User: The target is Fork head transcription factor 1 from Spirotrichea, possibly a single domain of it.

Target sequence: MVDKKNSTLDRGEEAYAKLVSENFRVFYMTELEVEIGREKKDNDPKYFCLAETGTLSKQHAKIFWDKDQNDFFIKNLSKNKIHVDFQELTNEKPPMRLKNMCPILMAKIKLYFLLPQDK

Starting nanobody, numbered sequentially: EVQLVESGGGLVQAGGSLRLSCAASGSISGIDRVGWYRQAPGKQRVVVASIIIGIGTYYSNSVKGRFTISRDNAKNTVYLQMNSLKPEDTAVYYCWLVQDFLTQYWGQGTQVTVSS

Predicted starting complex, target first:
């Protein structure tokens, strides 16, 4: 369930979650579905340009809210494997559940998936 | 490869304190997270506290305000200060370390026993 936007306000911003890269780049998820890739886009809230590198696909991964399971999930859209919560995820496997502080490794780039902090 | 060695466990009376230490050695570059788990008899191993380097710390609700995790980078050592110990804290405590987002390392565990 994603009904607590205000609980993500660690800096006064309303978001469902955030993605923090190892270079401290932060993407605030204001939509329930976000694609990740290498494509530079003009402030698209549904697209996170993680890096402009050839090792990333234009559509590398997708994070989305699953209403029936009340959780965020991640699906690999690339032909290269990624790692989610220390497990390999290929594009042939079903989406994996994302928990708070979940480590994500794609194209050798480290990301954390962070849910709103309580209190 | 990383090797983790815990120390500081033992028997303590309820209300007492212990300080656990975890020394990391070997190929220790690229450390992303360090932490402590515990496993009580017949129970699953559960997180107690962790440090996500560059991000912050996490404590389970059962230990918030009583336990403090810290690290000494010069000694490559992680500590768990445990205060106001309760019999429910009795468990084997495991040091845990994540390298390069891929590899998890575990210590052998150290027994903590809190008598009433």
């Amino acid at each position: 369930m994603v009904d607590k936007k205000n609980s993500t306000l660690d800096r006064g911003e309303e978001a469902y979650a955030k993605l923090v890269s190892e270079n401290f780049r932060v993407f605030y998820m204001t939509e329930l579905e976000v694609e990740i890739g290498r494509e530079k886009k003009d402030n698209d809230p549904k697209y996170f340009c993680l890096a402009e590198t050839g090792t990333l696909s234009k559509q590398h991964a997708k994070i989305f809210w699953d209403k029936d399971q009340n959780d965020f999930f991640i699906k690999n859209l690339s032909k290269n494997k990624i790692h989610v919560d220390f497990q390999e995820l290929t594009n042939e496997k079903p989406p994996m559940r994302l928990k708070n502080m979940c480590p994500i490794l794609m194209a050798k780039i480290k990301l954390y998936f962070l849910l709103p902090q309580d209190k | 490869e990383v090797q983790l060695v815990e120390s500081g466990g033992g028997l303590v009376q309820a209300g007492g304190s212990l300080r656990l230490s975890c020394a990391a050695s070997g190929s220790i570059s690229g450390i992303d997270r360090v932490g402590w788990y515990r496993q009580a008899p017949g129970k699953q191993r559960v997180v107690v506290a962790s440090i996500i380097i560059g991000i912050g710390t996490y404590y389970s609700n059962s230990v918030k305000g009583r336990f403090t995790i810290s690290r000494d980078n010069a000694k490559n050592t992680v500590y768990l200060q445990m205060n106001s110990l309760k019999p429910e804290d009795t468990a084997v405590y495991y040091c845990w370390l994540v390298q390069d987002f891929l590899t998890q390392y575990w210590g052998q565990g150290t027994q903590v026993t809190v008598s009433s």

Reply: All structures and binding outcomes here are computed predictions, not measurements.

User: What does the nanobody mutation R33->I do?

Reply: R33, in CDR1, only grazes target M101 and Y112. The mutant is predicted to bind worse, so the starting design remains the parent sequence. I33 rests against Y112, and the contacts do not explain the loss.

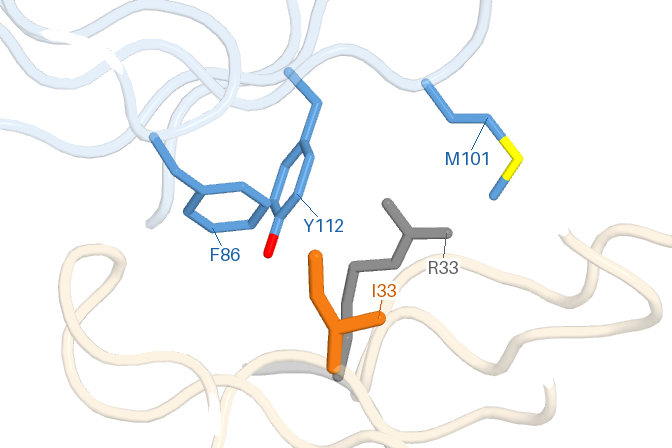
R33->I near target F86, M101 and Y112, with the old side chain gray, the new one orange and target residues blue. Throughout, dashed lines are the polar contacts of just the one model drawn; the text goes by what most predictions agree on, which may be fewer bonds.

User: What about I52->F/F101->L?

Reply: I52, in CDR2, touches target M101 and Y112, while F101, in CDR3, covers target P103, I104, L105, K110, L111 and Y112. The pair ranks lower and is dropped. F52 keeps both partners, but L101 reaches only P103, K110 and Y112. Nanobody R33 gains contact with Y112 and a hydrogen bond to the M101 backbone, and nanobody Y58 meets Q117. Leucine's smaller footprint may contribute, but neither mutation is isolated.

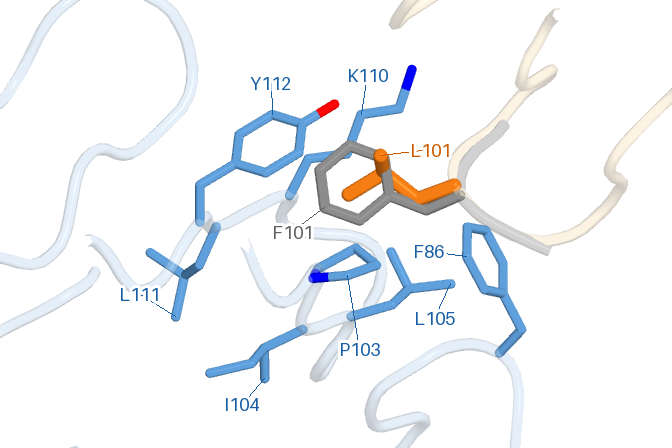
F101->L beside target P103, I104, L105, K110, L111 and Y112.

User: And if the pair is R33->I/F101->L?

Reply: This replaces the lightly engaged arginine and the broadly engaged phenylalanine together. Predicted affinity increases, making this the parent sequence. I33 now meets target P103, as does L101, which also touches K110 and Y112. Since R33->I loses on its own, the two positions probably influence each other, perhaps fitting around P103 better as a pair.

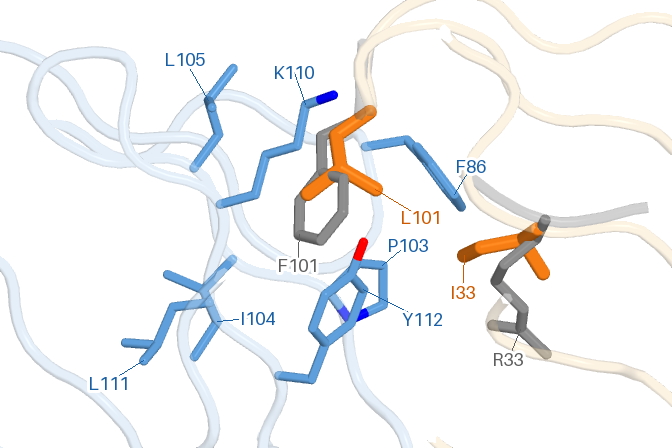
R33->I/F101->L with target F86, P103, L105, K110 and Y112.

User: From there, how does D32->L/L101->F fare?

Reply: D32, in CDR1, forms a salt bridge with target K110, and L101 touches P103, K110 and Y112. The variant comes out behind in the prediction. F101 recovers its broad footprint, and nanobody I33 and I55 gain target Y112 and F24 respectively. L32 still touches K110 but cannot pair with its charge, a plausible cost that this double mutation does not isolate.

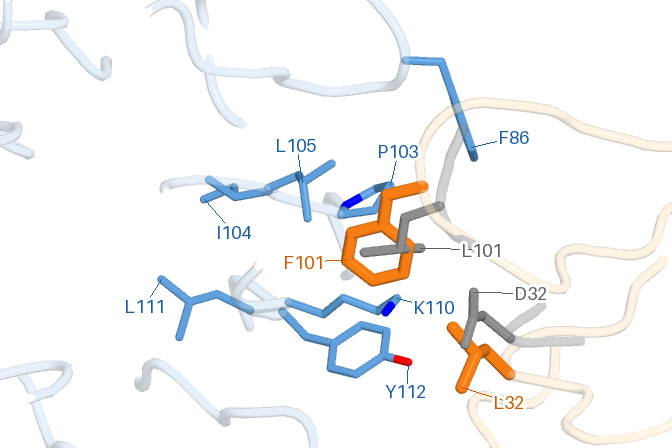
D32->L/L101->F with target P103, L105, K110 and Y112.

User: What happens with Y58->K?

Reply: Y58, in CDR2, lies against target M101. The ranking is essentially unchanged, and the parent sequence stays. K58 also touches M101, while target F86 trades contact with nanobody Q104 for I33. Lysine's long carbon chain may stand in for the ring.

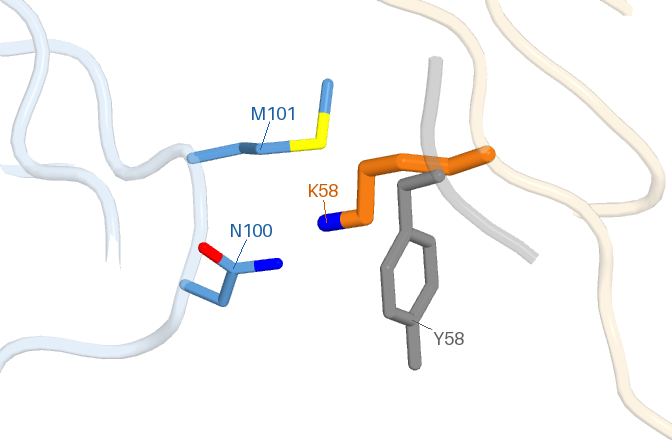
Y58->K next to target N100 and M101.

User: How about D32->N?

Reply: D32 pairs with the positive charge of target K110. With asparagine, predicted affinity decreases. N32 still touches K110, and nanobody I33 picks up Y112, but the salt bridge is gone. Asparagine is nearly the same shape as aspartate, so the charge itself probably matters.

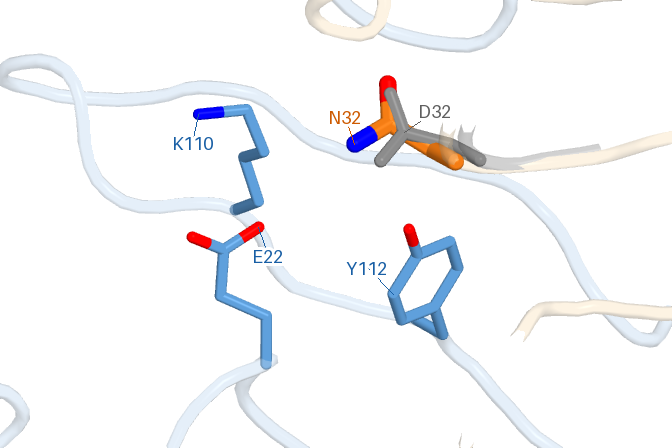
D32->N with target E22, K110 and Y112.

User: What does Y58->F give?

Reply: It removes the hydroxyl from the ring that touches target M101. The prediction puts it about level with the parent sequence, which is retained. F58 keeps M101 and adds L114, so neither the hydroxyl nor the extra contact seems to count for much.

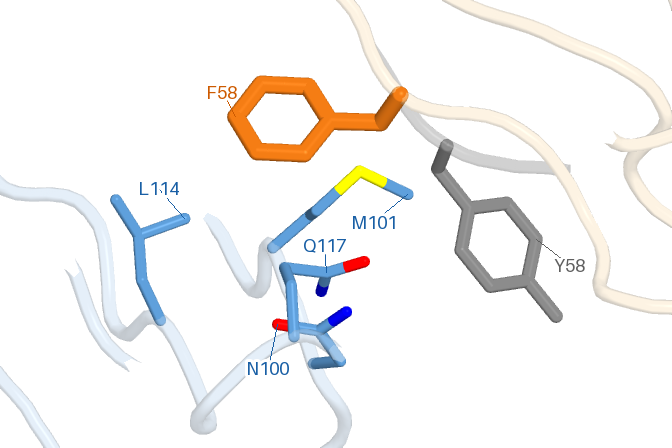
Y58->F among target N100, M101, L114 and Q117.

User: And D32->L by itself?

Reply: The salt bridge to target K110 is again at stake. This mutant is predicted to bind far worse, and it cannot be placed reliably on the target. Leucine probably leaves the lysine without a charged partner. The same mutation does less harm alongside L101->F, perhaps because the larger ring helps hold the complex together.

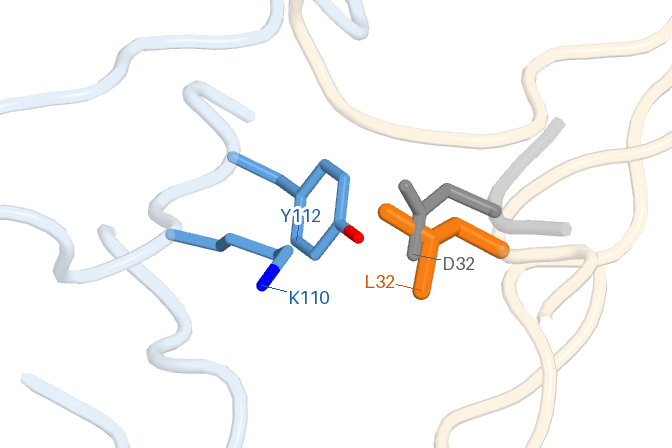
D32->L near target K110 and Y112.

User: What about G56->I/W96->V?

Reply: G56, in CDR2, just brushes target M101, and W96, in CDR3, rests on target F86. The pair ranks much lower, with no dependable binding arrangement. Isoleucine could strain a loop that needs glycine, or valine could be too small to cover F86, but the effects cannot be separated.

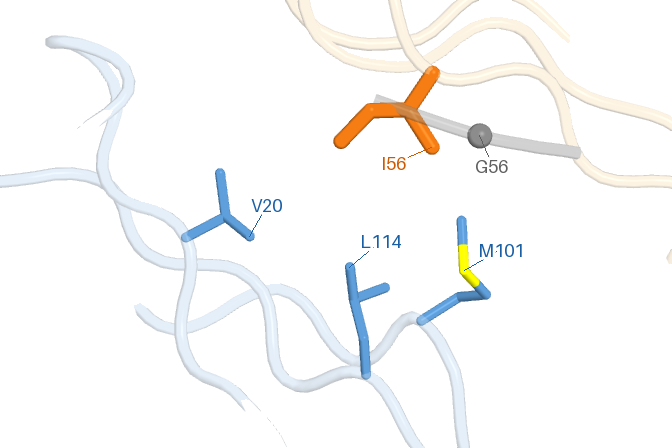
G56->I near target V20, M101 and L114.

User: How does L101->E do?

Reply: L101 touches target P103, K110 and Y112. Predicted affinity decreases sharply. The nanobody shifts, leaving E101 against L105 and K110, while nanobody I33 and V47 meet target Y112 and M101 respectively. Despite the nearby lysine, this largely nonpolar patch seems a poor place for a charge.

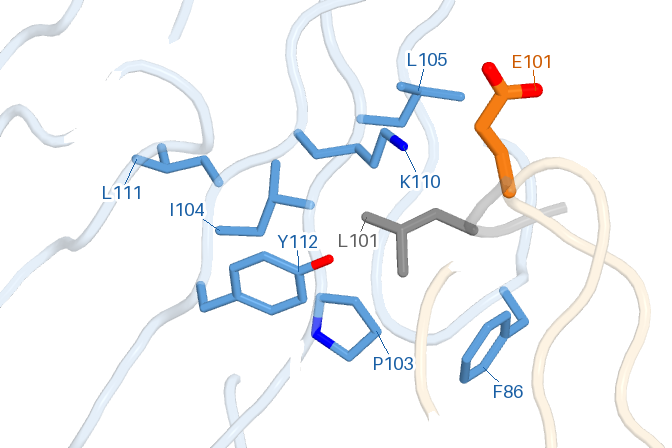
L101->E with target P103, L105, K110 and Y112.

User: What is the effect of T57->A?

Reply: T57, in CDR2, makes only faint contact with target M101 and Q117. Predicted affinity hardly moves, so the parent sequence stands. A57 has no consistent partner, though nanobody I33 gains Y112. The threonine apparently contributes little.

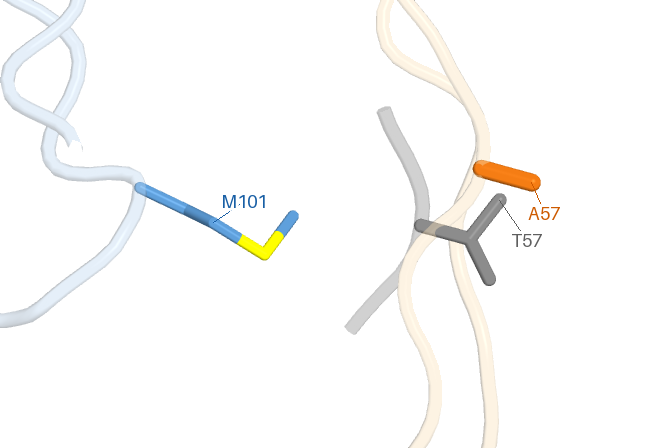
T57->A near target M101.

User: And I55->L?

Reply: I55, in CDR2, sits against target V20 and Y112. The leucine version is predicted to bind worse. It keeps Y112 but loses V20. The two side chains are equal in size, so isoleucine's branch near the backbone probably suits this surface better.

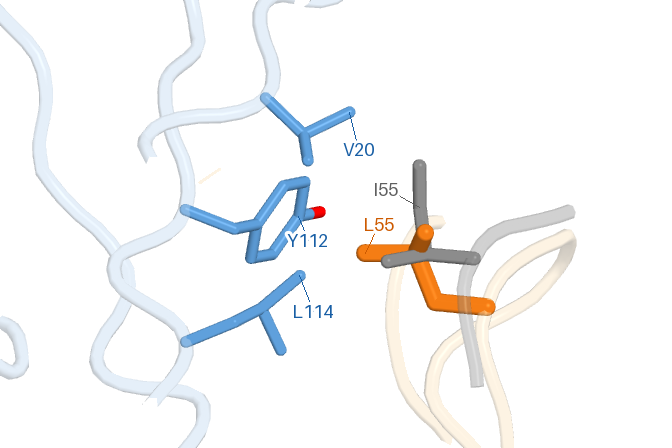
I55->L with target V20, Y112 and L114.

User: What comes of I52->S/L101->S?

Reply: I52 touches target M101 and Y112, and L101 touches P103, K110 and Y112. The variant comes out far behind in the prediction, and its position on the target is uncertain. Small polar serines probably leave too much hydrophobic surface uncovered, though neither can be blamed individually.

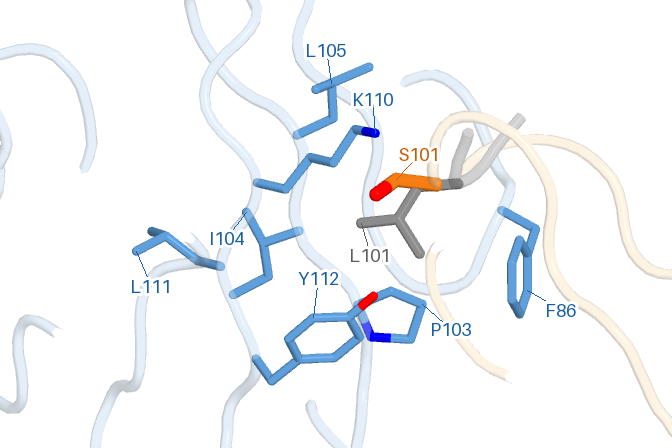
L101->S with target P103, L105, K110 and Y112.

User: What about D32->E?

Reply: This keeps the charge that pairs with target K110 but lengthens the side chain by one carbon. It ranks far lower, and no trustworthy complex emerges. Charge alone appears insufficient, and aspartate's short reach may be needed for the salt bridge or for the shape of CDR1.

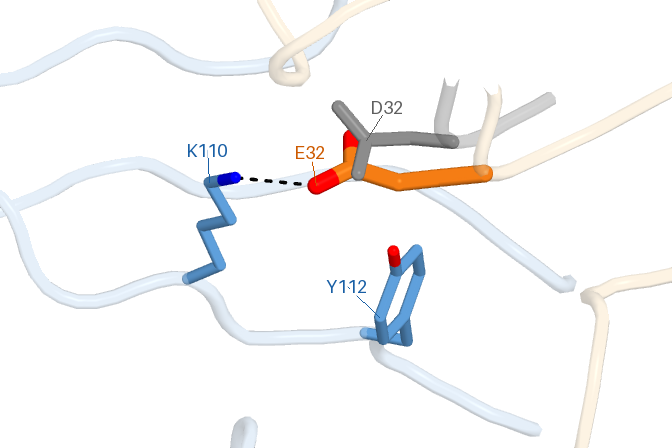
D32->E beside target K110 and Y112.

User: How does Y58->N compare?

Reply: A small polar amide replaces the ring on target M101. It is predicted to bind about as well as the parent sequence and is not adopted. N58 still touches M101, and nanobody I33 gains F86. With lysine and phenylalanine also neutral in effect, this position looks permissive.

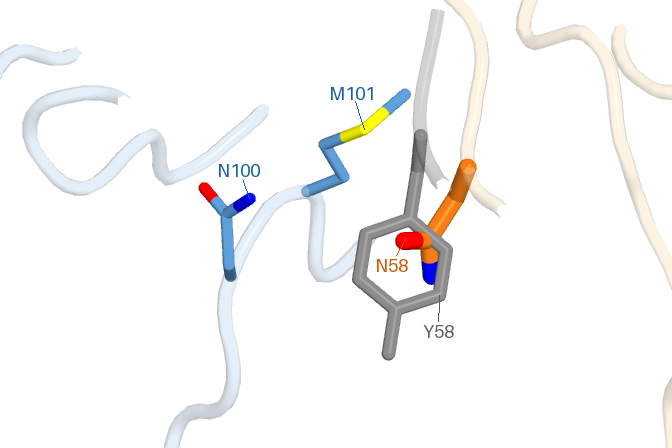
Y58->N beside target N100 and M101.

User: And D32->M?

Reply: A flexible, uncharged side chain replaces the salt-bridge partner of target K110. The mutant is predicted to bind much worse, with no reliable placement. Methionine has neither aspartate's charge nor its compactness, and the substitutions here suggest that both matter.

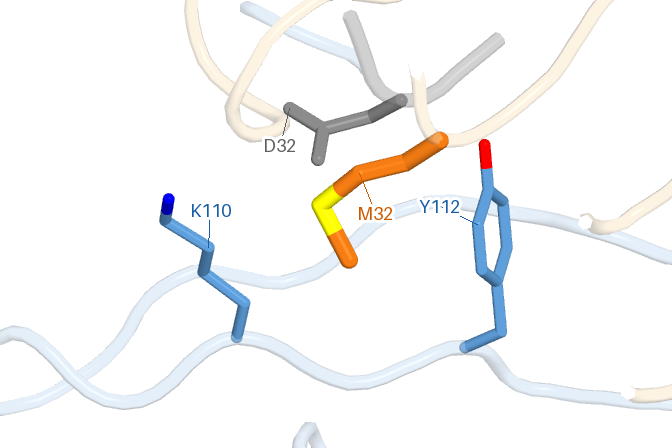
D32->M near target K110 and Y112.

User: What does G54->I do?

Reply: G54, in CDR2, has no lasting contact with the target. This step comes out ahead in the prediction and becomes the parent sequence. I54 reaches target E22, F24 and Y112. It likely covers surface that glycine leaves open, extending the hydrophobic contact around Y112.

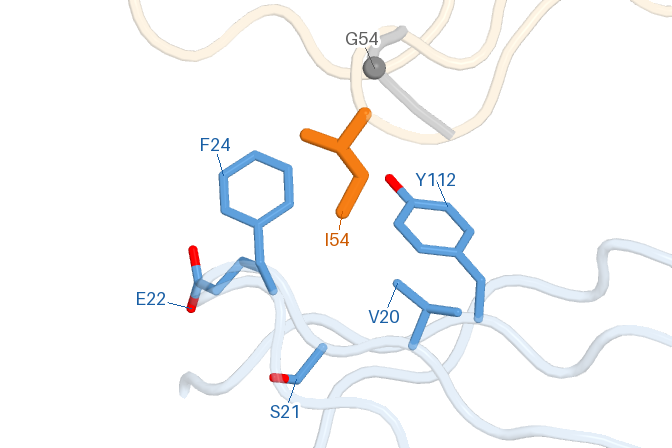
G54->I with target V20, S21, E22, F24 and Y112.

User: What about I52->F on that background?

Reply: I52 lies against target M101 and Y112. The mutant is predicted to bind better and is kept. F52 has the same partners, and its ring may fit more fully against the methionine and tyrosine. The earlier losing pair also contains this mutation, but with R33 and G54 still present, so its value may depend on its neighbours.

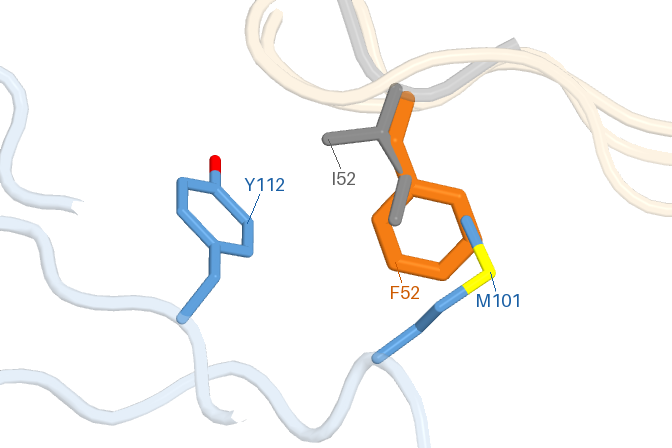
I52->F against target M101 and Y112.

User: Which design is best overall?

Reply: The one carrying R33->I/I52->F/G54->I/F101->L. It is predicted to bind far better than the starting nanobody, with a confidently modelled interface.

Final sequence: EVQLVESGGGLVQAGGSLRLSCAASGSISGIDIVGWYRQAPGKQRVVVASIFIIIGTYYSNSVKGRFTISRDNAKNTVYLQMNSLKPEDTAVYYCWLVQDLLTQYWGQGTQVTVSS

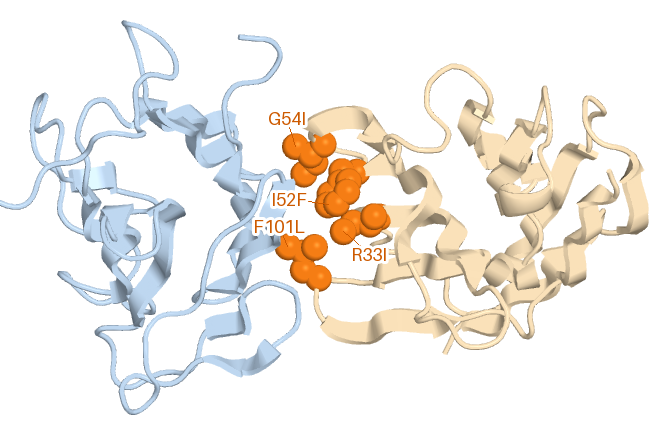
The final complex, with the target pale blue, the nanobody pale orange and side chains that differ from the start as orange spheres.

User: What does this target want from a binder?

Reply: The predictions favor hydrophobic coverage of its strands, plus one precise charge pair. Target K110 is best served by aspartate at nanobody position 32: asparagine ranks lower, and leucine, methionine or glutamate alone ranks far lower.

In CDR2, the predictions favor large nonpolar side chains around target Y112. All of F52, I54 and I55 touch it in the final model, where F52 also meets M101, I54 meets E22, and I55 meets V20, M101 and L114. Shape appears to matter, since leucine at 55 falls behind.

In CDR3, L101 covers target P103, K110 and Y112, and is favored together with I33, which ends up against target F86. Nanobody W96, V98 and Q104 also touch F86, and L102 touches H83 and L105, though none of those four is tested alone. Nanobody positions 57 and 58 tolerate the changes tried.

Beyond keeping D32 and I55, the predictions argue against a negative charge at 101, serines at both 52 and 101, and G56->I/W96->V. They also suggest judging each mutation in context, because one that appears in a losing variant can belong to a winning one.